The starting design is a nanobody that sits on its target, an ABM domain-containing protein from Erysipelotrichales, mainly through CDR3.

Target: MYIVLVKNKVNQSKKTEYMRDSQLFAEEMKEVAGCKDTYVLTSADYEDVIVNVEVWESKYVYEQYDGHVFLKYKEKLKSNFISNTIETYTL

Starting nanobody: DVQLVESGGGSVQAGGSLRLSCAASGKAASSYIMGWFRQAPGKEREGVAAGNRYSGSTYYADSVKGRFTVSLDNAENTVYLQMNSLKPEDTALYYCAASDHLYSFWDPRNENIYWGQGTQVTVSS

Predicted structure:
Amino acid sequence: MYIVLVKNKVNQSKKTEYMRDSQLFAEEMKEVAGCKDTYVLTSADYEDVIVNVEVWESKYVYEQYDGHVFLKYKEKLKSNFISNTIETYTL
Amino acid sequence: DVQLVESGGGSVQAGGSLRLSCAASGKAASSYIMGWFRQAPGKEREGVAAGNRYSGSTYYADSVKGRFTVSLDNAENTVYLQMNSLKPEDTALYYCAASDHLYSFWDPRNENIYWGQGTQVTVSS
């Protein structure tokens, strides 16, 4: 399994809106072939950090994904965050 | 040891064409998403076009669809941008970019993007 974490630093004033849009994005991602599960996490240590987690069957399947759900939501999500980084793990 | 080297920028009149190229080396050469951003004076850097080296999928900003074509030469680790029907509003510094993730490619605030130095495109009326 291939796990993708998108760590987002968000504007505090936009956090509620960002959480709502992230949950809608994550729910729709569960319908993408090869995406096994998703989570939206709030950081226990930092008020302005939200993490989108995607669990994929494999790195290959993730790399073949055409991004159609992401492209649908990207403008809403990016209007409300400051920066992000991506980390990946294998299970 | 990340390296992206752009070429092909220049000046043309409106309606003209230019072809940009960008060769990747080091870690950027193994990135599966390659493409182009641009930044006009006083504006934020924006995504223009990208290609997925594995799936062959291509992506375009709405403002350039039908005029610009991104293509990839995987053997040479090179991405191209064919720019046709150029308009004055296409004037910008064009950056080659590479990433291991589609999610980073449309937002220049992502920390995982490898950047080239940029090549100037100027389109005069």

CDR3 lies between the target's helical residues Y62, F70, K74 and K78 and its strand residues E54, N84 and I86. CDR1 and CDR2 meet the neighboring stretch around the target's E63 to D66. Numbering is sequential along each chain.

All structures and binding effects here are computed, and none has been tested experimentally. Each step changes two binder residues in the reference, meaning the best design so far.

## Step 1: L102Y/N112W

In CDR3, L102 rests on the target's G67, while N112 lies against its I86 and hydrogen bonds to that backbone. Set against the reference, the variant is a far weaker predicted binder. No reliable pose emerges; two larger rings may simply not fit.

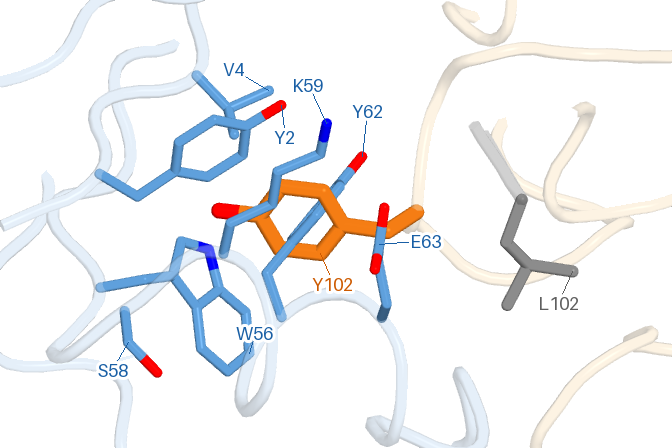
L102Y overlaid on the reference pose near target Y62 and E63, with the old side chain gray, the new one orange and target residues blue. These views use one predicted model apiece and draw its polar contacts as dashes; the text follows the consensus of the predictions, so the two can differ.

## Step 2: Y54W/W106P

Y54 in CDR2 leans on the target's E63. W106 in CDR3 touches its K74 and makes a backbone hydrogen bond to its K78. With these changes, the binder is predicted to underperform the reference badly. Its placement is uncertain, perhaps because proline constrains the loop backbone.

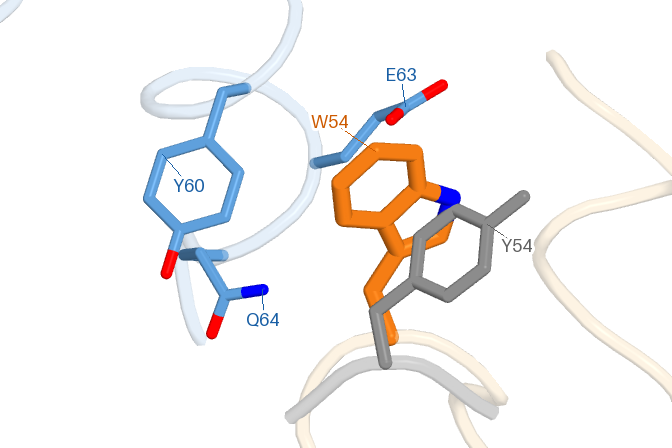
Y54W overlaid on the reference pose near target Y60, E63 and Q64.

## Step 3: S55H/D107L

S55 in CDR2 touches the target's Q64, and D107 in CDR3 lies against its K78 and F81. When both are replaced, predicted binding weakens sharply. There is no dependable pose to show which change is responsible.

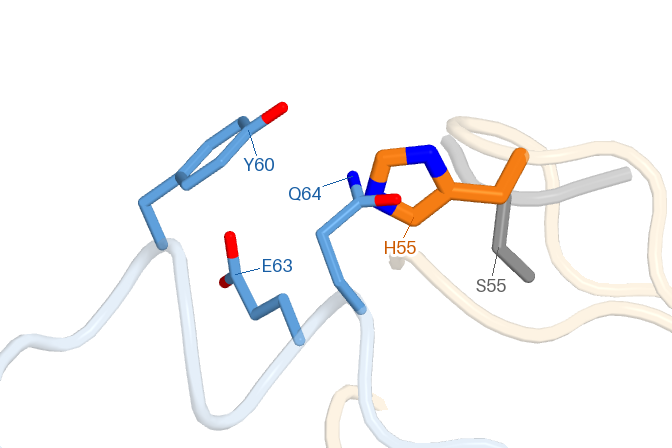
S55H overlaid on the reference pose near target E63 and Q64.

## Step 4: Y59N/H101T

Y59 in CDR2 hydrogen bonds to the target's D66 backbone and touches its L71. H101 in CDR3 hydrogen bonds to the target's Y62 and meets its I86. The variant loses heavily on predicted affinity and finds no clear pose. Shorter polar side chains may not reach those partners.

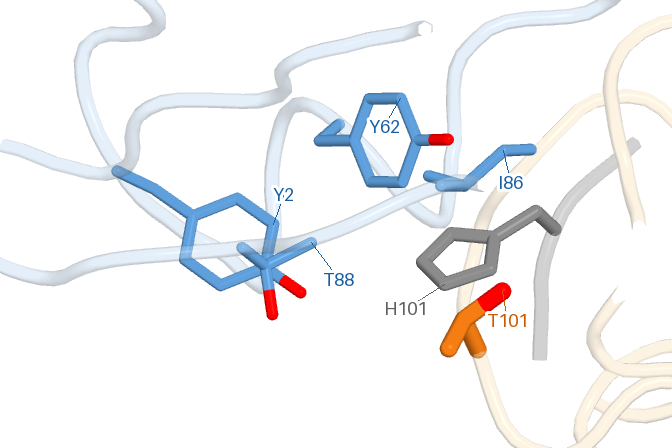
H101T overlaid on the reference pose near target Y62 and I86.

## Step 5: H101M/Y103I

H101 bridges the target's Y62 and I86. Nearby, Y103 sits among the target's Y62, Y65 and F70, touching and hydrogen bonding to its E54. The variant is expected to be a much weaker binder, with no convincing pose. Neither replacement offers a ring or a side-chain hydrogen bond donor, which may explain it.

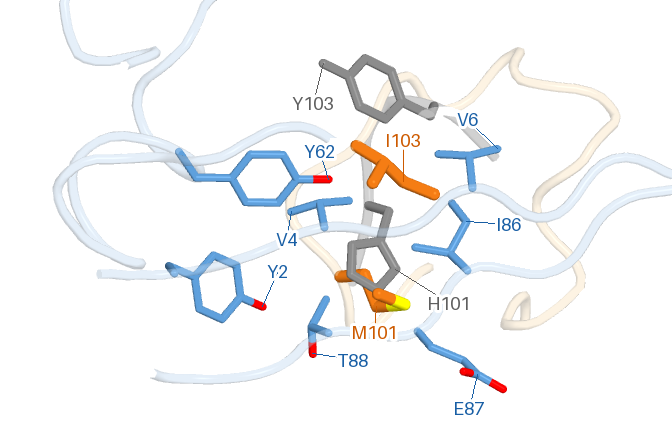
H101M/Y103I overlaid on the reference pose near target V6, Y62 and I86.

## Step 6: H101N/S104G

H101 bonds to the target's Y62, while S104 in CDR3 only grazes its I86. With this pair, the binder falls far short of the reference in the prediction. The pose is unresolved. Asparagine may be a poor substitute for the ring, or glycine may loosen the loop.

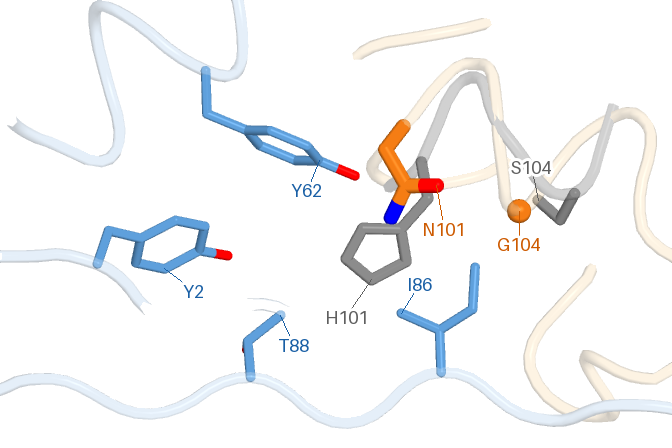
H101N/S104G overlaid on the reference pose near target Y62 and I86.

## Step 7: S55N/Y103W

S55 touches the target's Q64, and Y103 bonds to its E54 among aromatic neighbors. When these changes are applied, binding should stay about the same. N55 hydrogen bonds to the target's Q64 backbone. W103 keeps the E54 bond and contacts the target's V6, F25, N52, F70 and L77. The indole NH plausibly replaces the tyrosine hydroxyl. The starting design remains the reference.

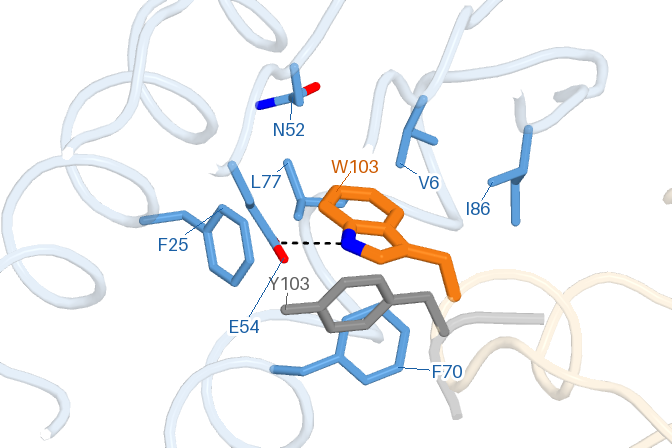
Y103W among target V6, F25, E54, F70 and L77.

## Step 8: Y54R/R109Y

Y54 rests on the target's E63. R109 in CDR3 touches its F81 and hydrogen bonds to the K78 and F81 backbones. The variant wins on predicted affinity and becomes the reference.

R54 forms a salt bridge with the target's E63 and a backbone hydrogen bond to its Q64. Y109 makes no lasting contact, and the binder's E111 lets go of the target's N84 and T85. Deeper in, L102 gains the target's F70 and Y103 its V6. Charge pairing could explain the gain, but so could this resettling of CDR3.

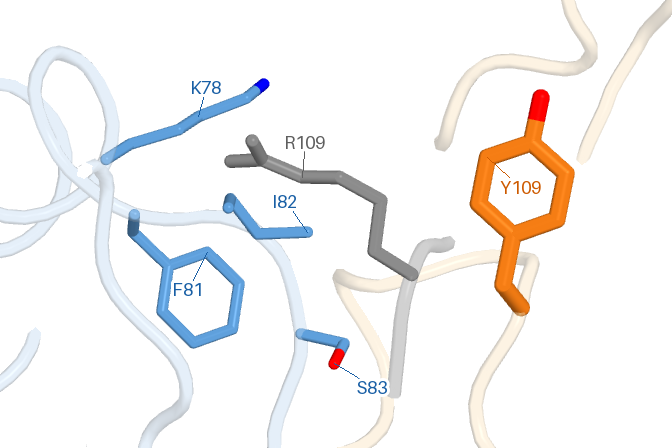
R109Y near target K78, F81 and S83.

## Step 9: W106F/N110V

W106 now covers the target's F70 and K74, and N110 in CDR3 hydrogen bonds to its N84. The variant is a weaker predicted binder than the reference. F106 has only a backbone bond to the target's K78, and V110 merely touches N84. The lost packing at 106 may be the cost.

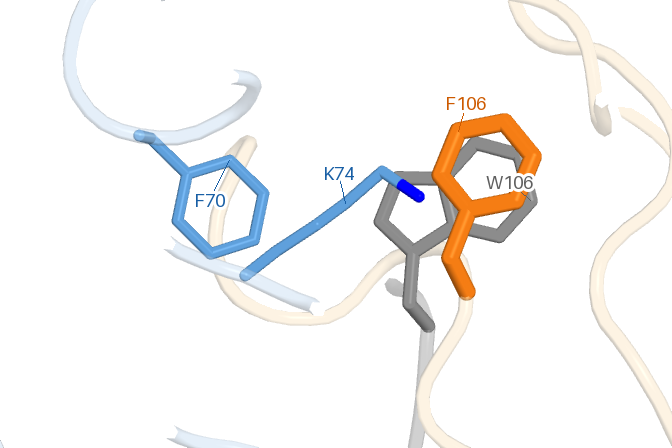
W106F near target F70 and K74.

## Step 10: Y32D/S104V

Y32 in CDR1 lies against the target's E63, and S104 brushes its N84 and I86. With both changed, the binder is predicted to fare far worse than the reference. V104 meets I86, but D32 puts a negative charge beside E63. The pose shifts, and R54 and S55 lose contacts with the target's E63 and Q64. Repulsion is a likely contributor.

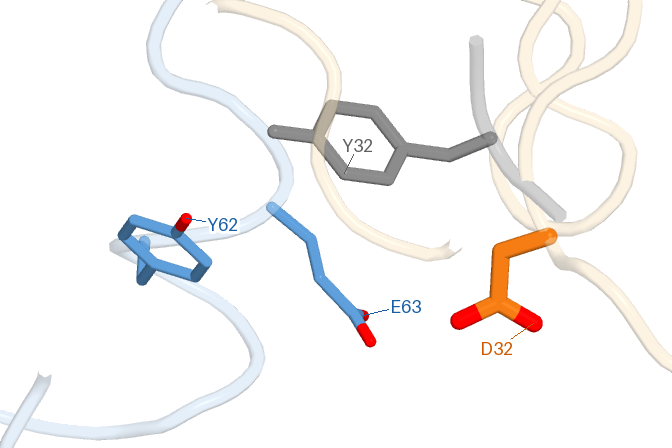
Y32D near target Y62 and E63.

## Step 11: Y32H/D107T

Y32 touches the target's E63, while D107 meets its F81 and bonds to its N84 backbone. With this pair applied, binding should be roughly unchanged. H32 and T107 keep the packing, though the N84 bond goes. Neither original side chain seems essential, and the reference stays.

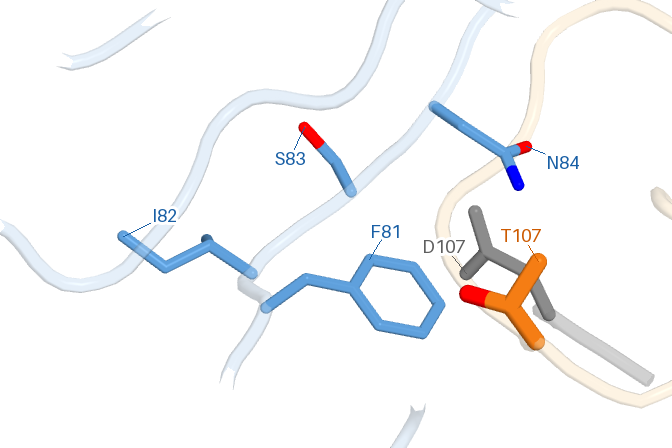
D107T near target F81, S83 and N84.

## Step 12: L102S/N112R

L102 sits against the target's F70, and N112 now only skims its I86. The variant loses by a wide margin on predicted affinity. No trustworthy pose results; serine may give up useful hydrophobic contact, or arginine may crowd the strand.

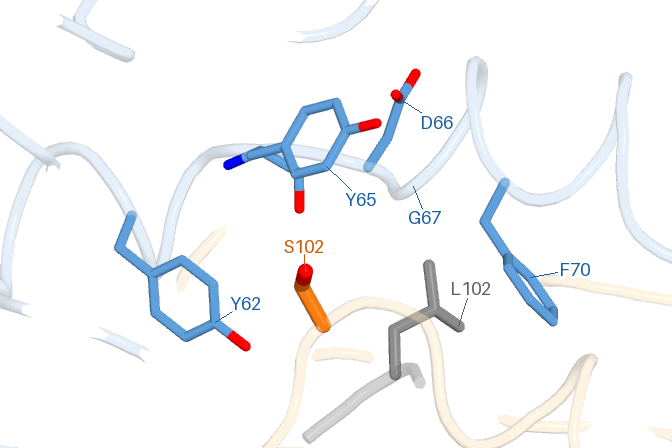
L102S near target Y65, G67 and F70.

## Step 13: Y103N/N112V

Y103 contacts the target's V6 and F70 and bonds to its E54, while N112 is barely in reach of its I86. The variant is a far weaker binder in the prediction, without a settled pose. Asparagine is probably too short to fill the pocket and reach E54.

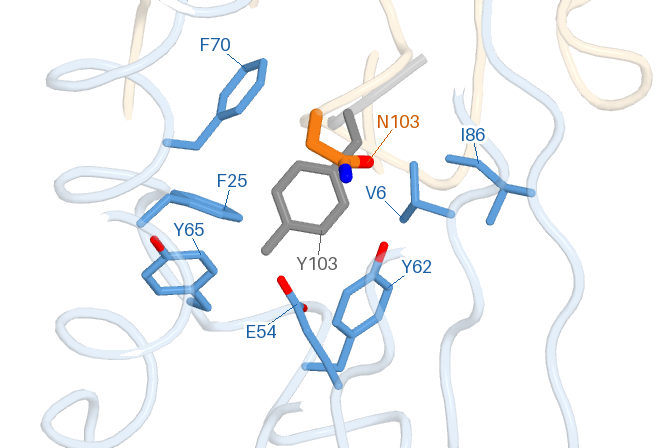
Y103N overlaid on the reference pose near target V6, E54 and F70.

## Step 14: Y59N/H101F

Y59 spans the target's D66 and L71, and H101 its Y62 and I86, each making a hydrogen bond. With these replaced, the binder is expected to trail the reference badly. The pose is uncertain. Phenylalanine cannot make histidine's bond, but Y59N also appeared in step 4 and could be responsible.

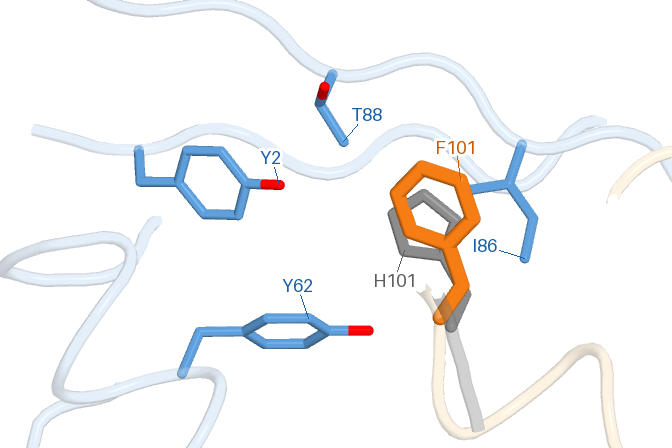
H101F near target Y62 and I86.

## Step 15: Y32F/H101V

Y32 touches the target's E63, and H101 bonds to its Y62. When both are changed, binding should weaken greatly. F32 contacts E63 and Y62, while V101 keeps only the target's I86, and L102 slips off its F70. Since position 32 keeps its contact, losing the histidine is the likelier cause.

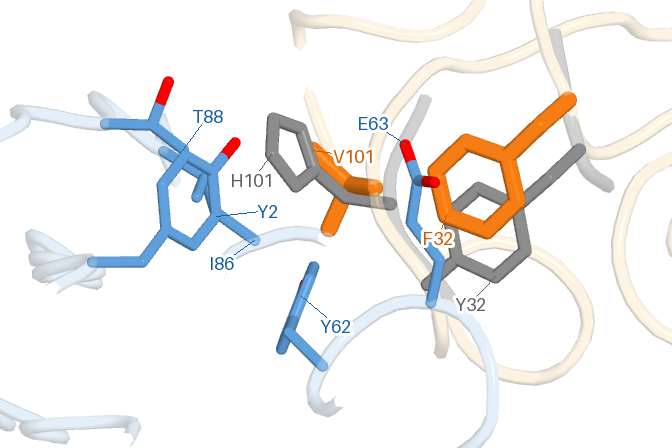
Y32F/H101V near target Y62, E63 and I86.

## Step 16: N52Y/R54N

In CDR2, the binder's N52 bonds to the target's E63 backbone, and R54 pairs with that residue's charge. The variant loses on predicted affinity. Y52 rests on the target's D66, N54 only touches E63, and H101 loses the target's Y62. The rearrangement may therefore hurt CDR3 as well.

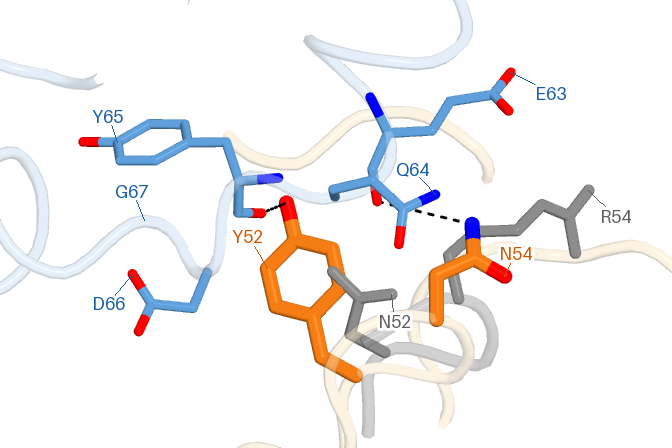
N52Y/R54N near target E63, Q64 and D66.

## Step 17: W106V/N110S

W106 covers the target's F70 and K74, and N110 hydrogen bonds to its N84. The variant is a stronger predicted binder and becomes the reference. V106 contacts the target's F70 and F81, while S110 hardly reaches N84. D107 gains the target's S83, and N112 returns to its I86. Smaller side chains may let CDR3 settle closer, and N110's bonds appear dispensable.

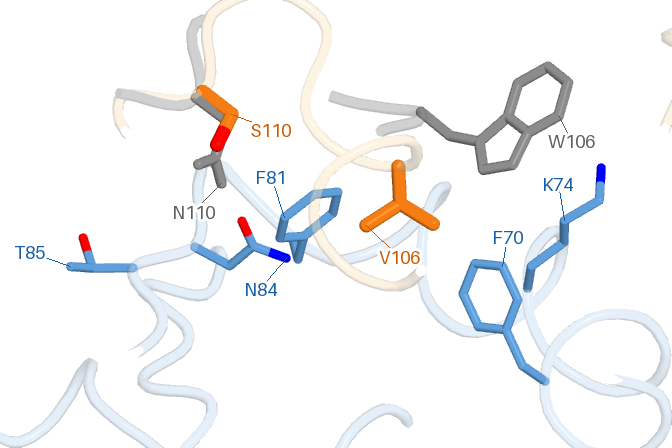
W106V/N110S near target F70, F81 and N84.

## Step 18: R54N/Y103F

R54 forms its salt bridge with the target's E63. Y103 touches the target's V6, F25 and F70 and bonds to its E54 and N84. With these changes, the binder is predicted to underperform the reference severely. N54 hydrogen bonds to E63, but F103 retains only V6 and F70. Losing the hydroxyl probably leaves E54 without a partner, though R54N may contribute.

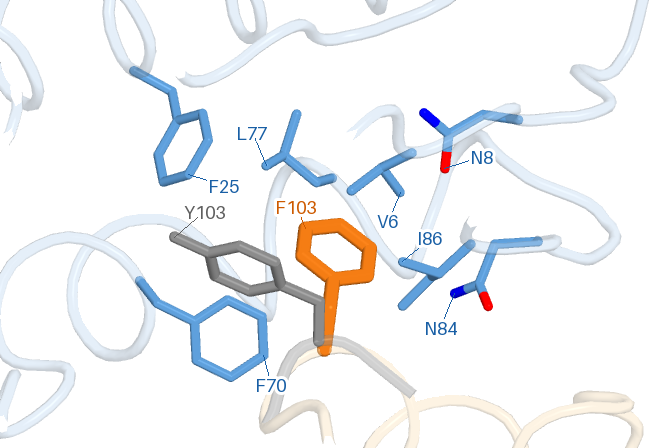
Y103F among target V6, F25, F70 and N84.

## Step 19: Y32N/V106M

Y32 rests on the target's E63, and V106 on its F70 and F81. When these changes are applied, binding should strengthen, so they are kept. N32 still touches E63, while M106 reaches the target's F70, K74, L77, K78 and F81.

Flexible methionine probably fills this patch better, meeting both the rings and the lysines' hydrocarbon stems. The gain comes even though R54 loses its salt bridge and backbone bond, and the binder's N52 loses its bond to E63.

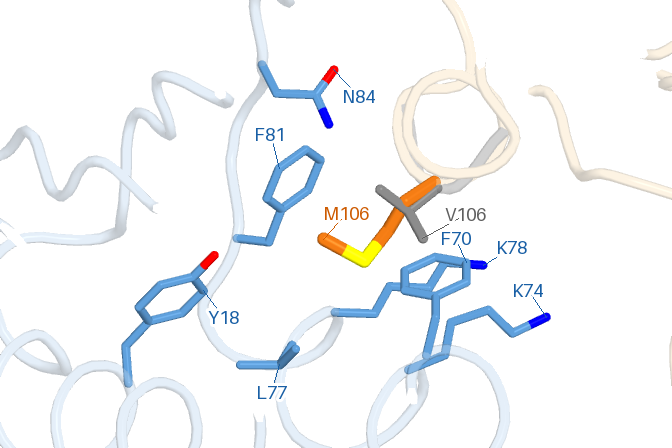
V106M among target F70, K74, L77, K78 and F81.

## What the target favors

The best design carries Y32N/Y54R/W106M/R109Y/N110S. It is predicted to bind far better than the start, with a confidently modeled interface.

Final nanobody: DVQLVESGGGSVQAGGSLRLSCAASGKAASSNIMGWFRQAPGKEREGVAAGNRRSGSTYYADSVKGRFTVSLDNAENTVYLQMNSLKPEDTALYYCAASDHLYSFMDPYSENIYWGQGTQVTVSS

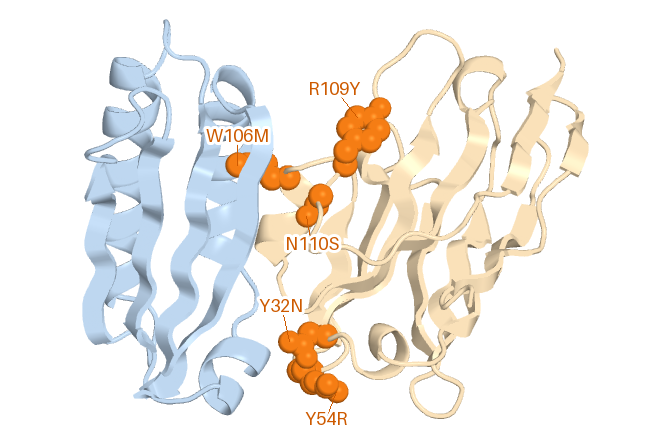
The final complex, with the target pale blue, the binder pale orange and side chains that differ from the start as orange spheres.

Because changes came in pairs, preferences at single positions are inferences. The predictions favor a CDR3 core with an aromatic hydrogen bond donor at 103, tyrosine or tryptophan, serving the target's E54 beside V6, F25 and F70. They favor histidine at 101, against the target's Y62 and I86, and leucine at 102, against its F70. At 106 they favor an aliphatic side chain, with methionine reaching furthest across the target's F70 to F81 patch.

Around that core, the predictions favor keeping Y59 on the target's D66 and L71, and N112 on its I86. Beside the target's E63, they favor arginine at 54 and a neutral residue at 32, although the salt bridge itself is not required. Positions 107, 109 and 110 look more tolerant.

The changes to avoid, by these predictions, are a negative charge beside the target's E63, proline at 106, replacing H101, and removing either the ring or the donor at 103.